User: The target is a type II toxin-antitoxin system VapC family toxin from Methanobrevibacter sp.

Target sequence: MIFLDSSYLKGLIDEKDSFHKKALIVRDEIGEYNELTVINTTVLVETLNFTAKTNSLAGEVYNELKCNNKIVSLTFEDYINSLNLNRWYGNSINYSDCTIINTMFGLGINKIATFDSDFSKIKGINILQSTLVV

Starting minibinder: GFEDLSPAEQERALERAERNYNAMHNMYYYMVEDLMEDEGKSAAEAVQIVKDFFQGMDDDQALFLLVLQVVLEENQ

Co-folded model of the target and the binder:
Amino acid sequence: MIFLDSSYLKGLIDEKDSFHKKALIVRDEIGEYNELTVINTTVLVETLNFTAKTNSLAGEVYNELKCNNKIVSLTFEDYINSLNLNRWYGNSINYSDCTIINTMFGLGINKIATFDSDFSKIKGINILQSTLVV
Amino acid sequence: GFEDLSPAEQERALERAERNYNAMHNMYYYMVEDLMEDEGKSAAEAVQIVKDFFQGMDDDQALFLLVLQVVLEENQ
Repeated sequence: MIFLDSSYLKGLIDEKDSFHKKALIVRDEIGEYNELTVINTTVLVETLNFTAKTNSLAGEVYNELKCNNKIVSLTFEDYINSLNLNRWYGNSINYSDCTIINTMFGLGINKIATFDSDFSKIKGINILQSTLVV
Repeated sequence: GFEDLSPAEQERALERAERNYNAMHNMYYYMVEDLMEDEGKSAAEAVQIVKDFFQGMDDDQALFLLVLQVVLEENQ
């Protein structure tokens, strides 16, 4: 399984996004793994909120996300676990990203498509943001 | 109680419990690994620091201690 962050999805969807070309490269890398892609309700809300800038209806984006991804619904326990992650990493990892890390740990996911370099601070997580930068 | 749930509700409850256990195990595992690799702690020292960090959480103290013992054994 590969987790998709909202920075990747926004970059993929918006041709004007500064990460659009990188997002297309990462999409090809994801395709090579031939694995199920996963988001949680944090990423869902963040991605649907982005549609306000594109004049797209949230329901249209939701239908596309639902067809292409497993969507993990966060429980109260997930939010509590994420508070402990935030306290451990302090201000270097915001709370929304802690909910993503918690979902990844809960499903044993170690791969993430993201342009947020803060995920590189987390042991057990590998960013797919392209090996072409090496 | 759990016995009063439908089969579908029981399955969802078990899936959530498994996901929560895995989240706790992996969180504590990588916290211990941070302390061992980045701060040079022994596995026993690292586990004790994680115990102190959580201050004996209000809920499910037995599960918390069980998961930390598993993490300790994995790193010895």

Model: All structures and binding effects here are computed, not measured.

User: Is the binder predicted to bind better with R19S and L35F?

Model: No, far worse. R19, in the binder's first helix, lies against target V72, G106 and L107, hydrogen-bonds to the S73 backbone and forms a salt bridge with D78. Short, neutral serine only grazes G106 and L107. Binder F35 meets target W88 as leucine does, so losing arginine is the likelier cause. The starting design remains the incumbent.

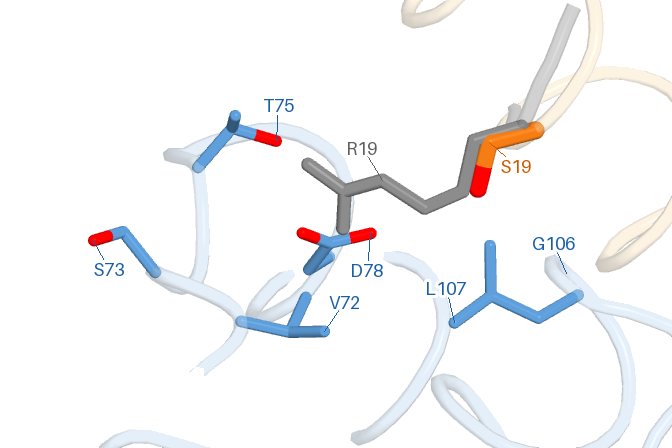
R19S near target V72, S73, D78, G106 and L107, with the old side chain gray, the new one orange and target residues blue. Here and below, any dashes link polar atoms that lie close in one sampled model; the description keeps to bonds found in a majority of the models.

User: Suppose F53E and M57S were present. Would the model make this a poorer binder?

Model: No, a better one. In the binder's second helix, F53 rests on target R87 and W88, with a backbone hydrogen bond to R87; glutamate trades these for a salt bridge to R87. Loop position 57 makes only faint contact with either side chain. Elsewhere, binder R16 pairs with target E77, Y28 bonds to target N84, and F54 reaches target R87. Neither mutation can take sole credit, and both enter the incumbent.

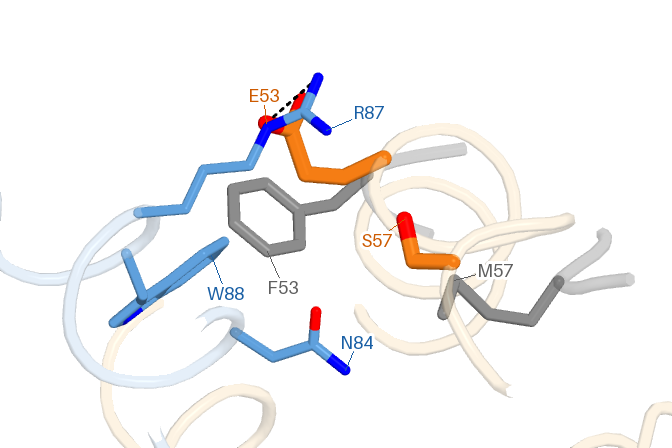
F53E and M57S beside target N84, R87 and W88.

User: In which direction do D34E and L35I push predicted binding?

Model: Nowhere; it stays about level, and the incumbent stands. Binder D34 hydrogen-bonds to target W88 and Y89 and forms a salt bridge with K123. The longer glutamate keeps the W88 bond and still touches K123, while isoleucine preserves leucine's contact with W88. Binder R16 and D38 also lose their salt bridges, which suggests that these charge pairs are dispensable.

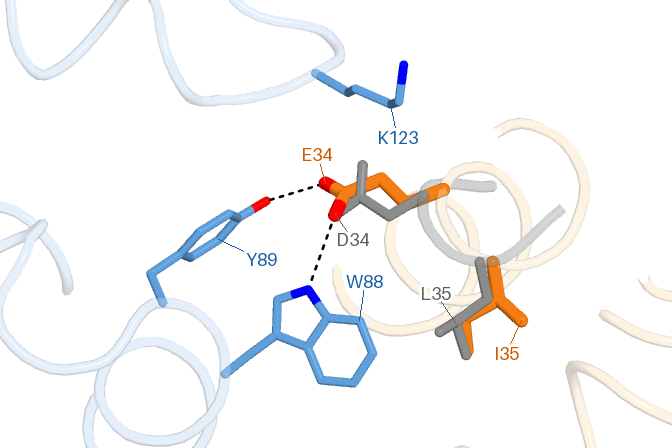
D34E and L35I with target W88, Y89 and K123.

User: Do N20K and M24S impair modelled binding?

Model: Yes, severely. Binder N20 hydrogen-bonds to target N81, whereas lysine merely brushes target E77 despite their opposite charges. Binder position 24 hardly reaches target N81 either way. Binder Y28 and D58 also lose their bonds to target N84, so the pair probably disturbs the polar fit along this target helix.

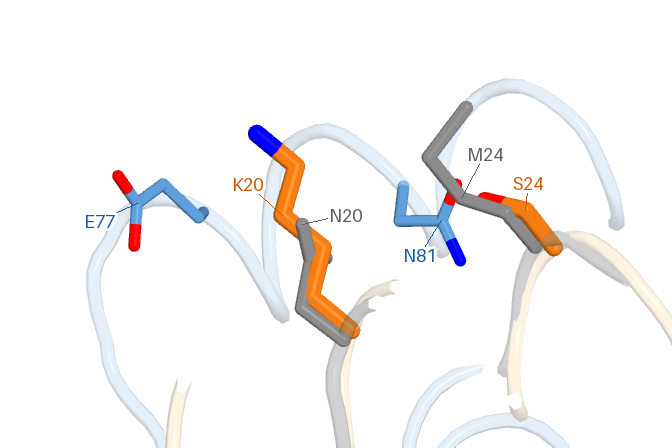
N20K and M24S near target E77 and N81.

User: Should we expect better binding with R19M and Y28W?

Model: No, much worse. Methionine is long but uncharged, and of arginine's target partners it retains only L107. Tryptophan lacks the hydroxyl of binder Y28 and loses the bond to target N84, finding no lasting replacement. Binder R16 takes over target S73 and D78, apparently without making up the loss. Either mutation could be responsible.

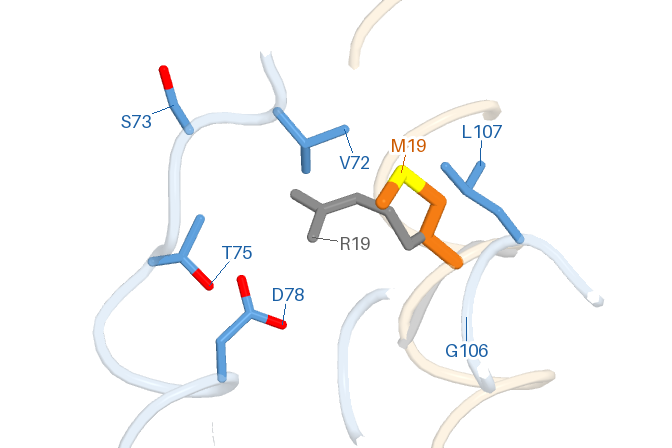
R19M among target V72, S73, D78, G106 and L107.

User: With E33I and F54L, would the binder be predicted to do more poorly?

Model: Yes, by a wide margin. The ring of binder F54 spans target N84, R87 and W88, and the smaller leucine holds none of them steadily. Binder I33 still touches target K123, though without glutamate's charge. The missing aromatic surface is a plausible cause, but it is not tested alone.

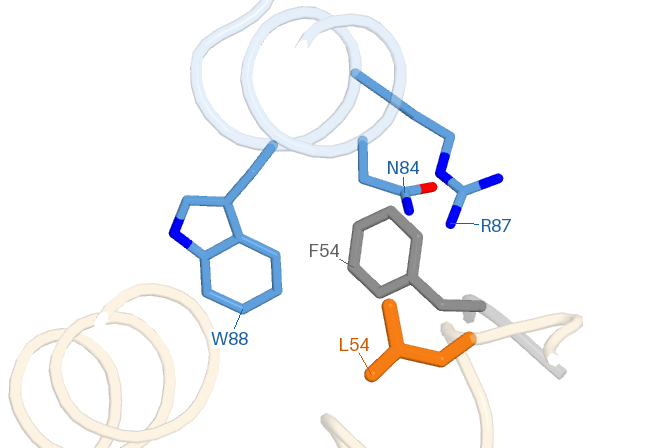
F54L facing target N84, R87 and W88.

User: Which way do R19K and E53K move computed binding?

Model: Neither way to speak of, so the incumbent stays. Binder K19 keeps only target L107, giving up the S73 bond and D78 salt bridge. Binder K53 puts a like charge beside target R87, but bonds to it through the backbone and lies along R87 and W88. Neither salt bridge seems essential, then. Unlike serine and methionine, lysine preserves the positive charge at binder position 19, which may be what matters near target D78.

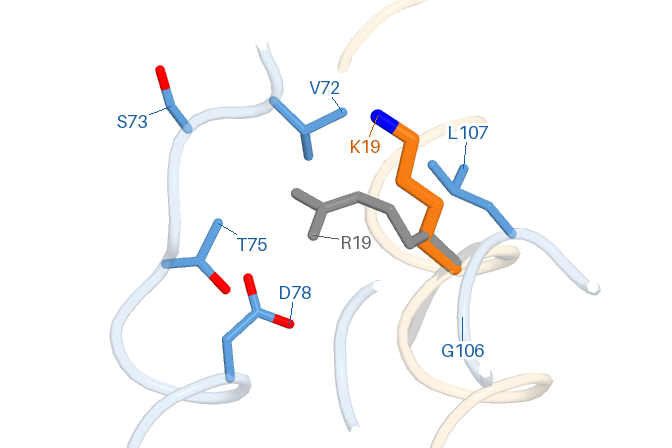
R19K near target V72, S73, D78, G106 and L107.

User: Are E33Q and V50S predicted to impair binding?

Model: Yes, greatly. Binder E33 rests against target K123 and V50 skims target W88; neither replacement keeps a stable contact. Binder E53 also loses its salt bridge to target R87. These modest losses do not readily explain so large a drop, though both variants that neutralize binder E33 fare badly.

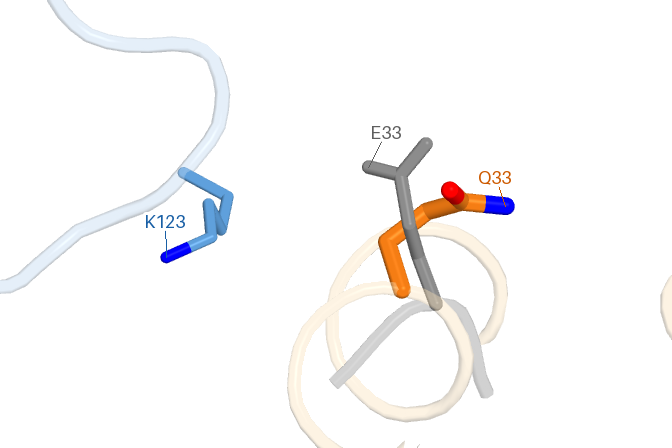
E33Q beside target K123.

User: Does the model give better binding with M31K and E53R?

Model: No, far worse. Binder M31 covers the hydrophobic target residues L85 and W88, while lysine leaves L85 for W88 and Y89. Binder R53 replaces the salt bridge to target R87 with a bond to its backbone and touches W88. Since a positive charge at 53 is tolerated in the lysine variant, placing one on the hydrophobic patch at 31 is the stronger suspect.

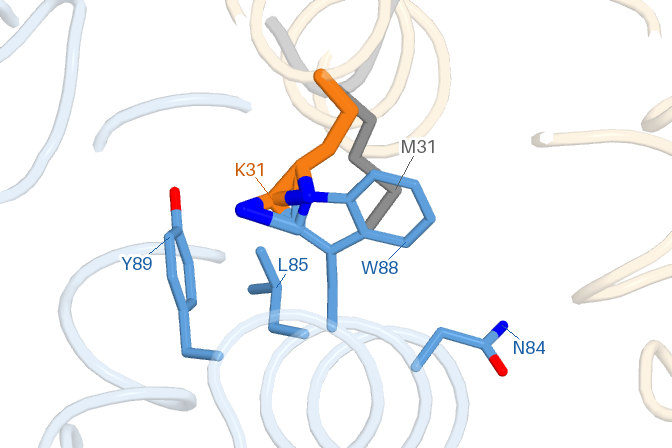
M31K with target N84, L85, W88 and Y89.

User: Suppose the binder carried M27Q and E53D. Would its predicted binding be poorer?

Model: Yes, poorer. Binder M27 nestles against target N84, L85 and F105. Glutamine keeps the latter two and bonds to the target N81 backbone, but its polar amide may suit this greasy surface less well. Binder D53 retains the salt bridge to target R87, yet neighboring F54 loses its hold on target N84, R87 and W88, another possible cost.

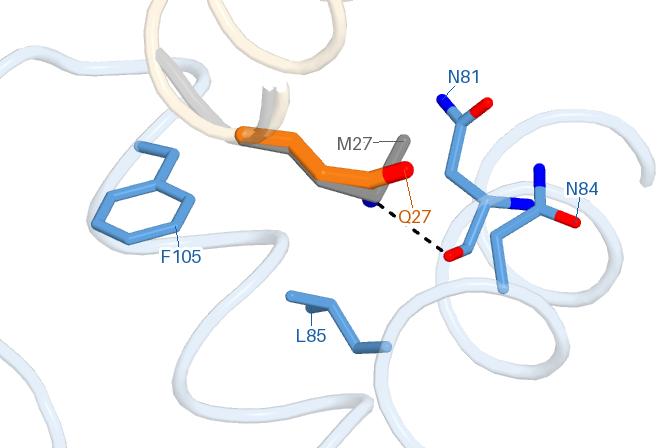
M27Q among target N81, N84, L85 and F105.

User: Where do A23V and E53D send modelled binding?

Model: Sharply downward. Binder A23 sits just within reach of target N81, N102, F105 and G106, and valine presses on N81, N102 and G106. Binder D53 again pairs with target R87. More contact need not mean a better fit: the branched valine may crowd the interface, as binder R19 leaves target V72 and Y28 loses target N84. Aspartate may share the blame.

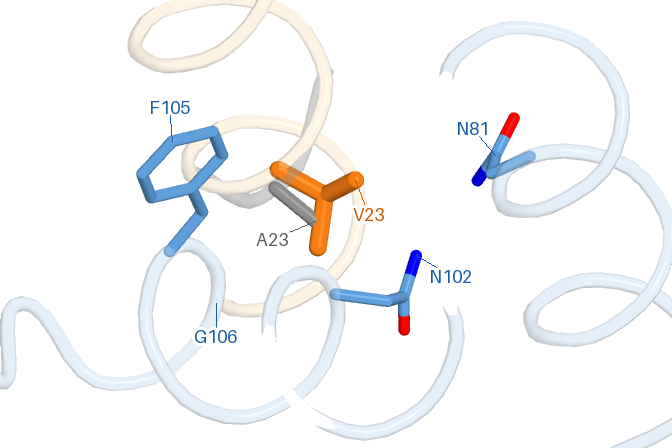
A23V facing target N81, N102, F105 and G106.

User: Do N26Y and F54M impair binding in the prediction?

Model: Yes, heavily. Binder N26 touches target F105 and hydrogen-bonds to its backbone; tyrosine keeps the contact but not the bond. Binder M54 reaches target N84 and W88 but misses R87. Both replacements of F54 thus accompany large drops, consistent with a need for its flat ring, although the lost bond could matter too.

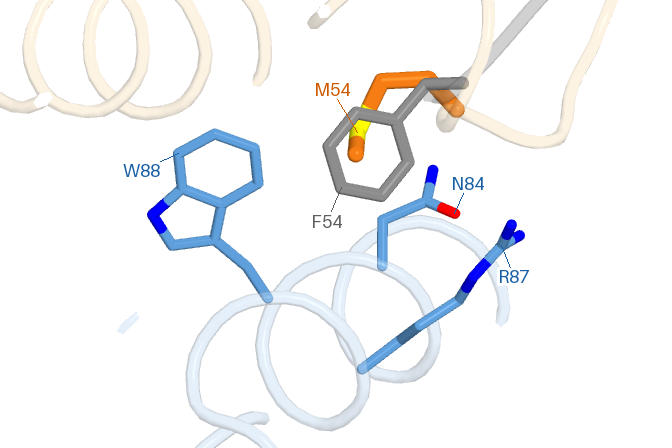
F54M against target N84, R87 and W88.

User: Is binding expected to be better with E53T and D58Y?

Model: Yes, better. In the binder's loop, D58 hydrogen-bonds to target N84. Tyrosine keeps that bond, adds one to target N81 and lays its ring against I80. Binder T53 exchanges the salt bridge to target R87 for a backbone hydrogen bond. Tyrosine's mix of hydrophobic surface and polar tip plausibly drives the gain, though the mutations are not separated. Both are carried into the new incumbent.

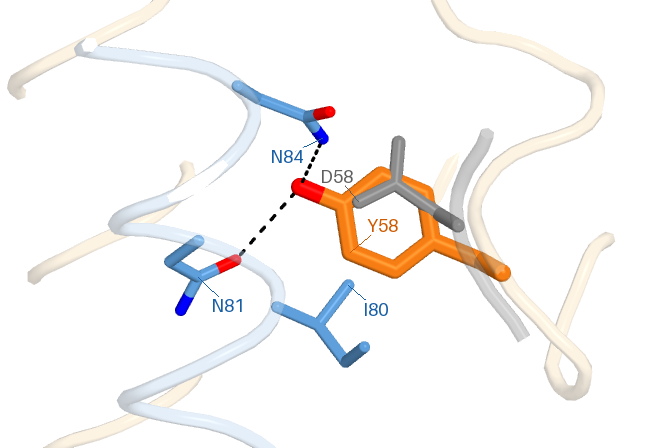
D58Y beside target I80, N81 and N84.

User: Would T53E and L63K make this a poorer binder in the model?

Model: Yes, far poorer, and the complex cannot be placed reliably, so the new contacts are unknown. Binder T53 bonds to target R87 through its backbone, while L63, in the third helix, has no regular target partner. Glutamate at 53 is accommodated in the previous incumbent, so suspicion falls on L63K, which might disrupt the binder's own fold.

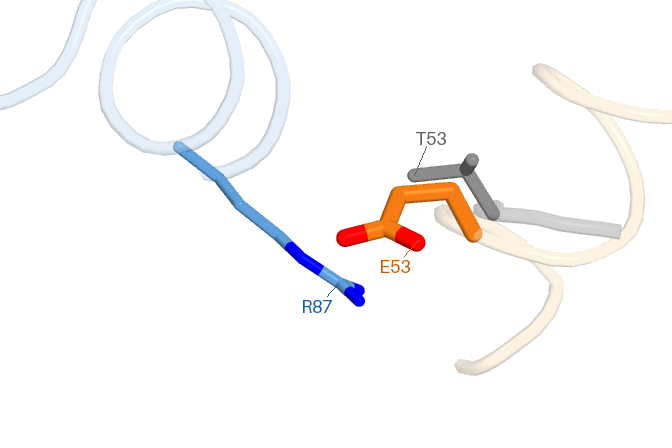
T53E near target R87, with the variant overlaid on the earlier design's pose.

User: In which direction do N20Q and N22R shift predicted binding?

Model: Steeply downward, with no trustworthy bound arrangement. In the incumbent, binder N20 touches target E77 and bonds to N81, while binder N22 sits against target G106 and bonds to its backbone. Both replacements are longer and may overshoot partners that asparagine reaches neatly, but the model cannot show this.

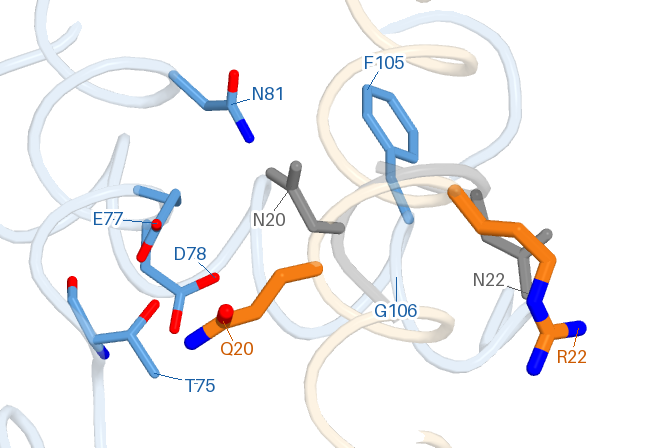
N20Q and N22R near target E77, N81, F105 and G106, with the variant overlaid on the earlier design's pose.

User: Do M24H and Y30H impair computed binding?

Model: Yes, binding is impaired. Binder Y30 spreads across target F105, K123 and G124; the smaller histidine keeps F105 and bonds to the K123 backbone but leaves G124. Binder H24 leans on target N81 more firmly than methionine does, while binder N20 loses its bond to that residue. Reduced coverage, competition for N81 or both could explain the decline.

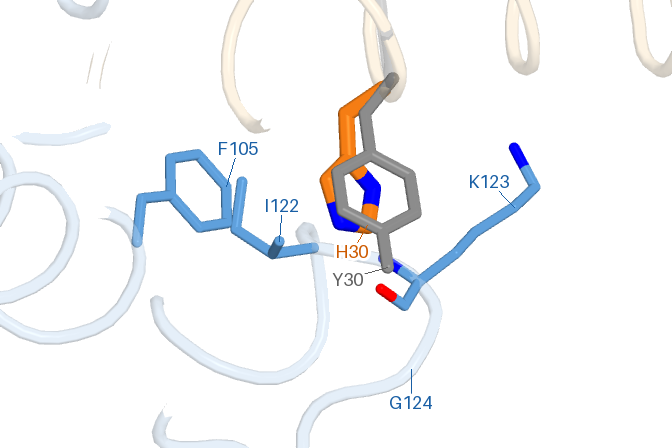
Y30H with target F105, I122, K123 and G124.

User: Which design comes out best, and what does this target want?

Model: The best is the incumbent carrying F53T, M57S and D58Y relative to the start. It is predicted to bind far better than the starting design, with a confidently modelled interface.

Final sequence: GFEDLSPAEQERALERAERNYNAMHNMYYYMVEDLMEDEGKSAAEAVQIVKDTFQGSYDDQALFLLVLQVVLEENQ

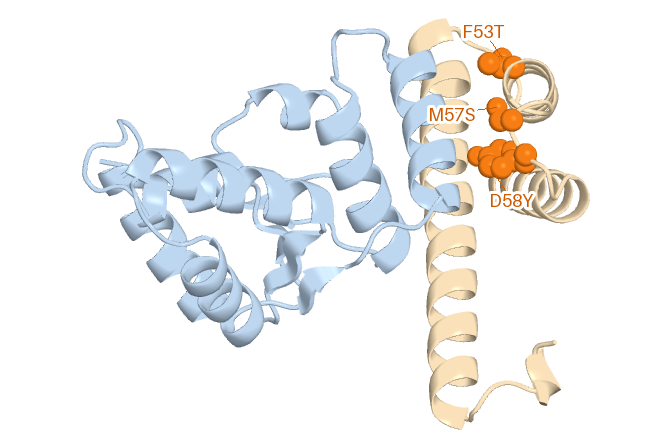
The whole final complex, with the target pale blue, the binder pale orange and side chains that differ from the start as orange spheres.

Because mutations come in pairs, preferences at single positions are inferences. The predictions favor hydrophobic cover for target L85, W88 and F105, supplied by binder M27, Y30, M31 and L35, with isoleucine tolerated at 35. They also favor aromatic rings at binder F54, across target N84, R87 and W88, and at Y58, which meets target I80 and bonds to N81 and N84. Binder Y28 and S57 add further bonds to target N84.

Along the first helix, they favor a positive side chain at 19 near target D78, a small one at 23, and asparagines at 20, 22 and 26 to bond with target N81 and the G106 and F105 backbones. Acidic binder residues 33, 34 and 38 flank target K123, although individual salt bridges appear expendable, as does the one from binder position 53 to target R87.

The predictions argue against neutralizing binder positions 19 or 33, lengthening the asparagines, enlarging A23, removing the ring at 54, or putting polar or charged side chains at 27, 31, 50 or 63.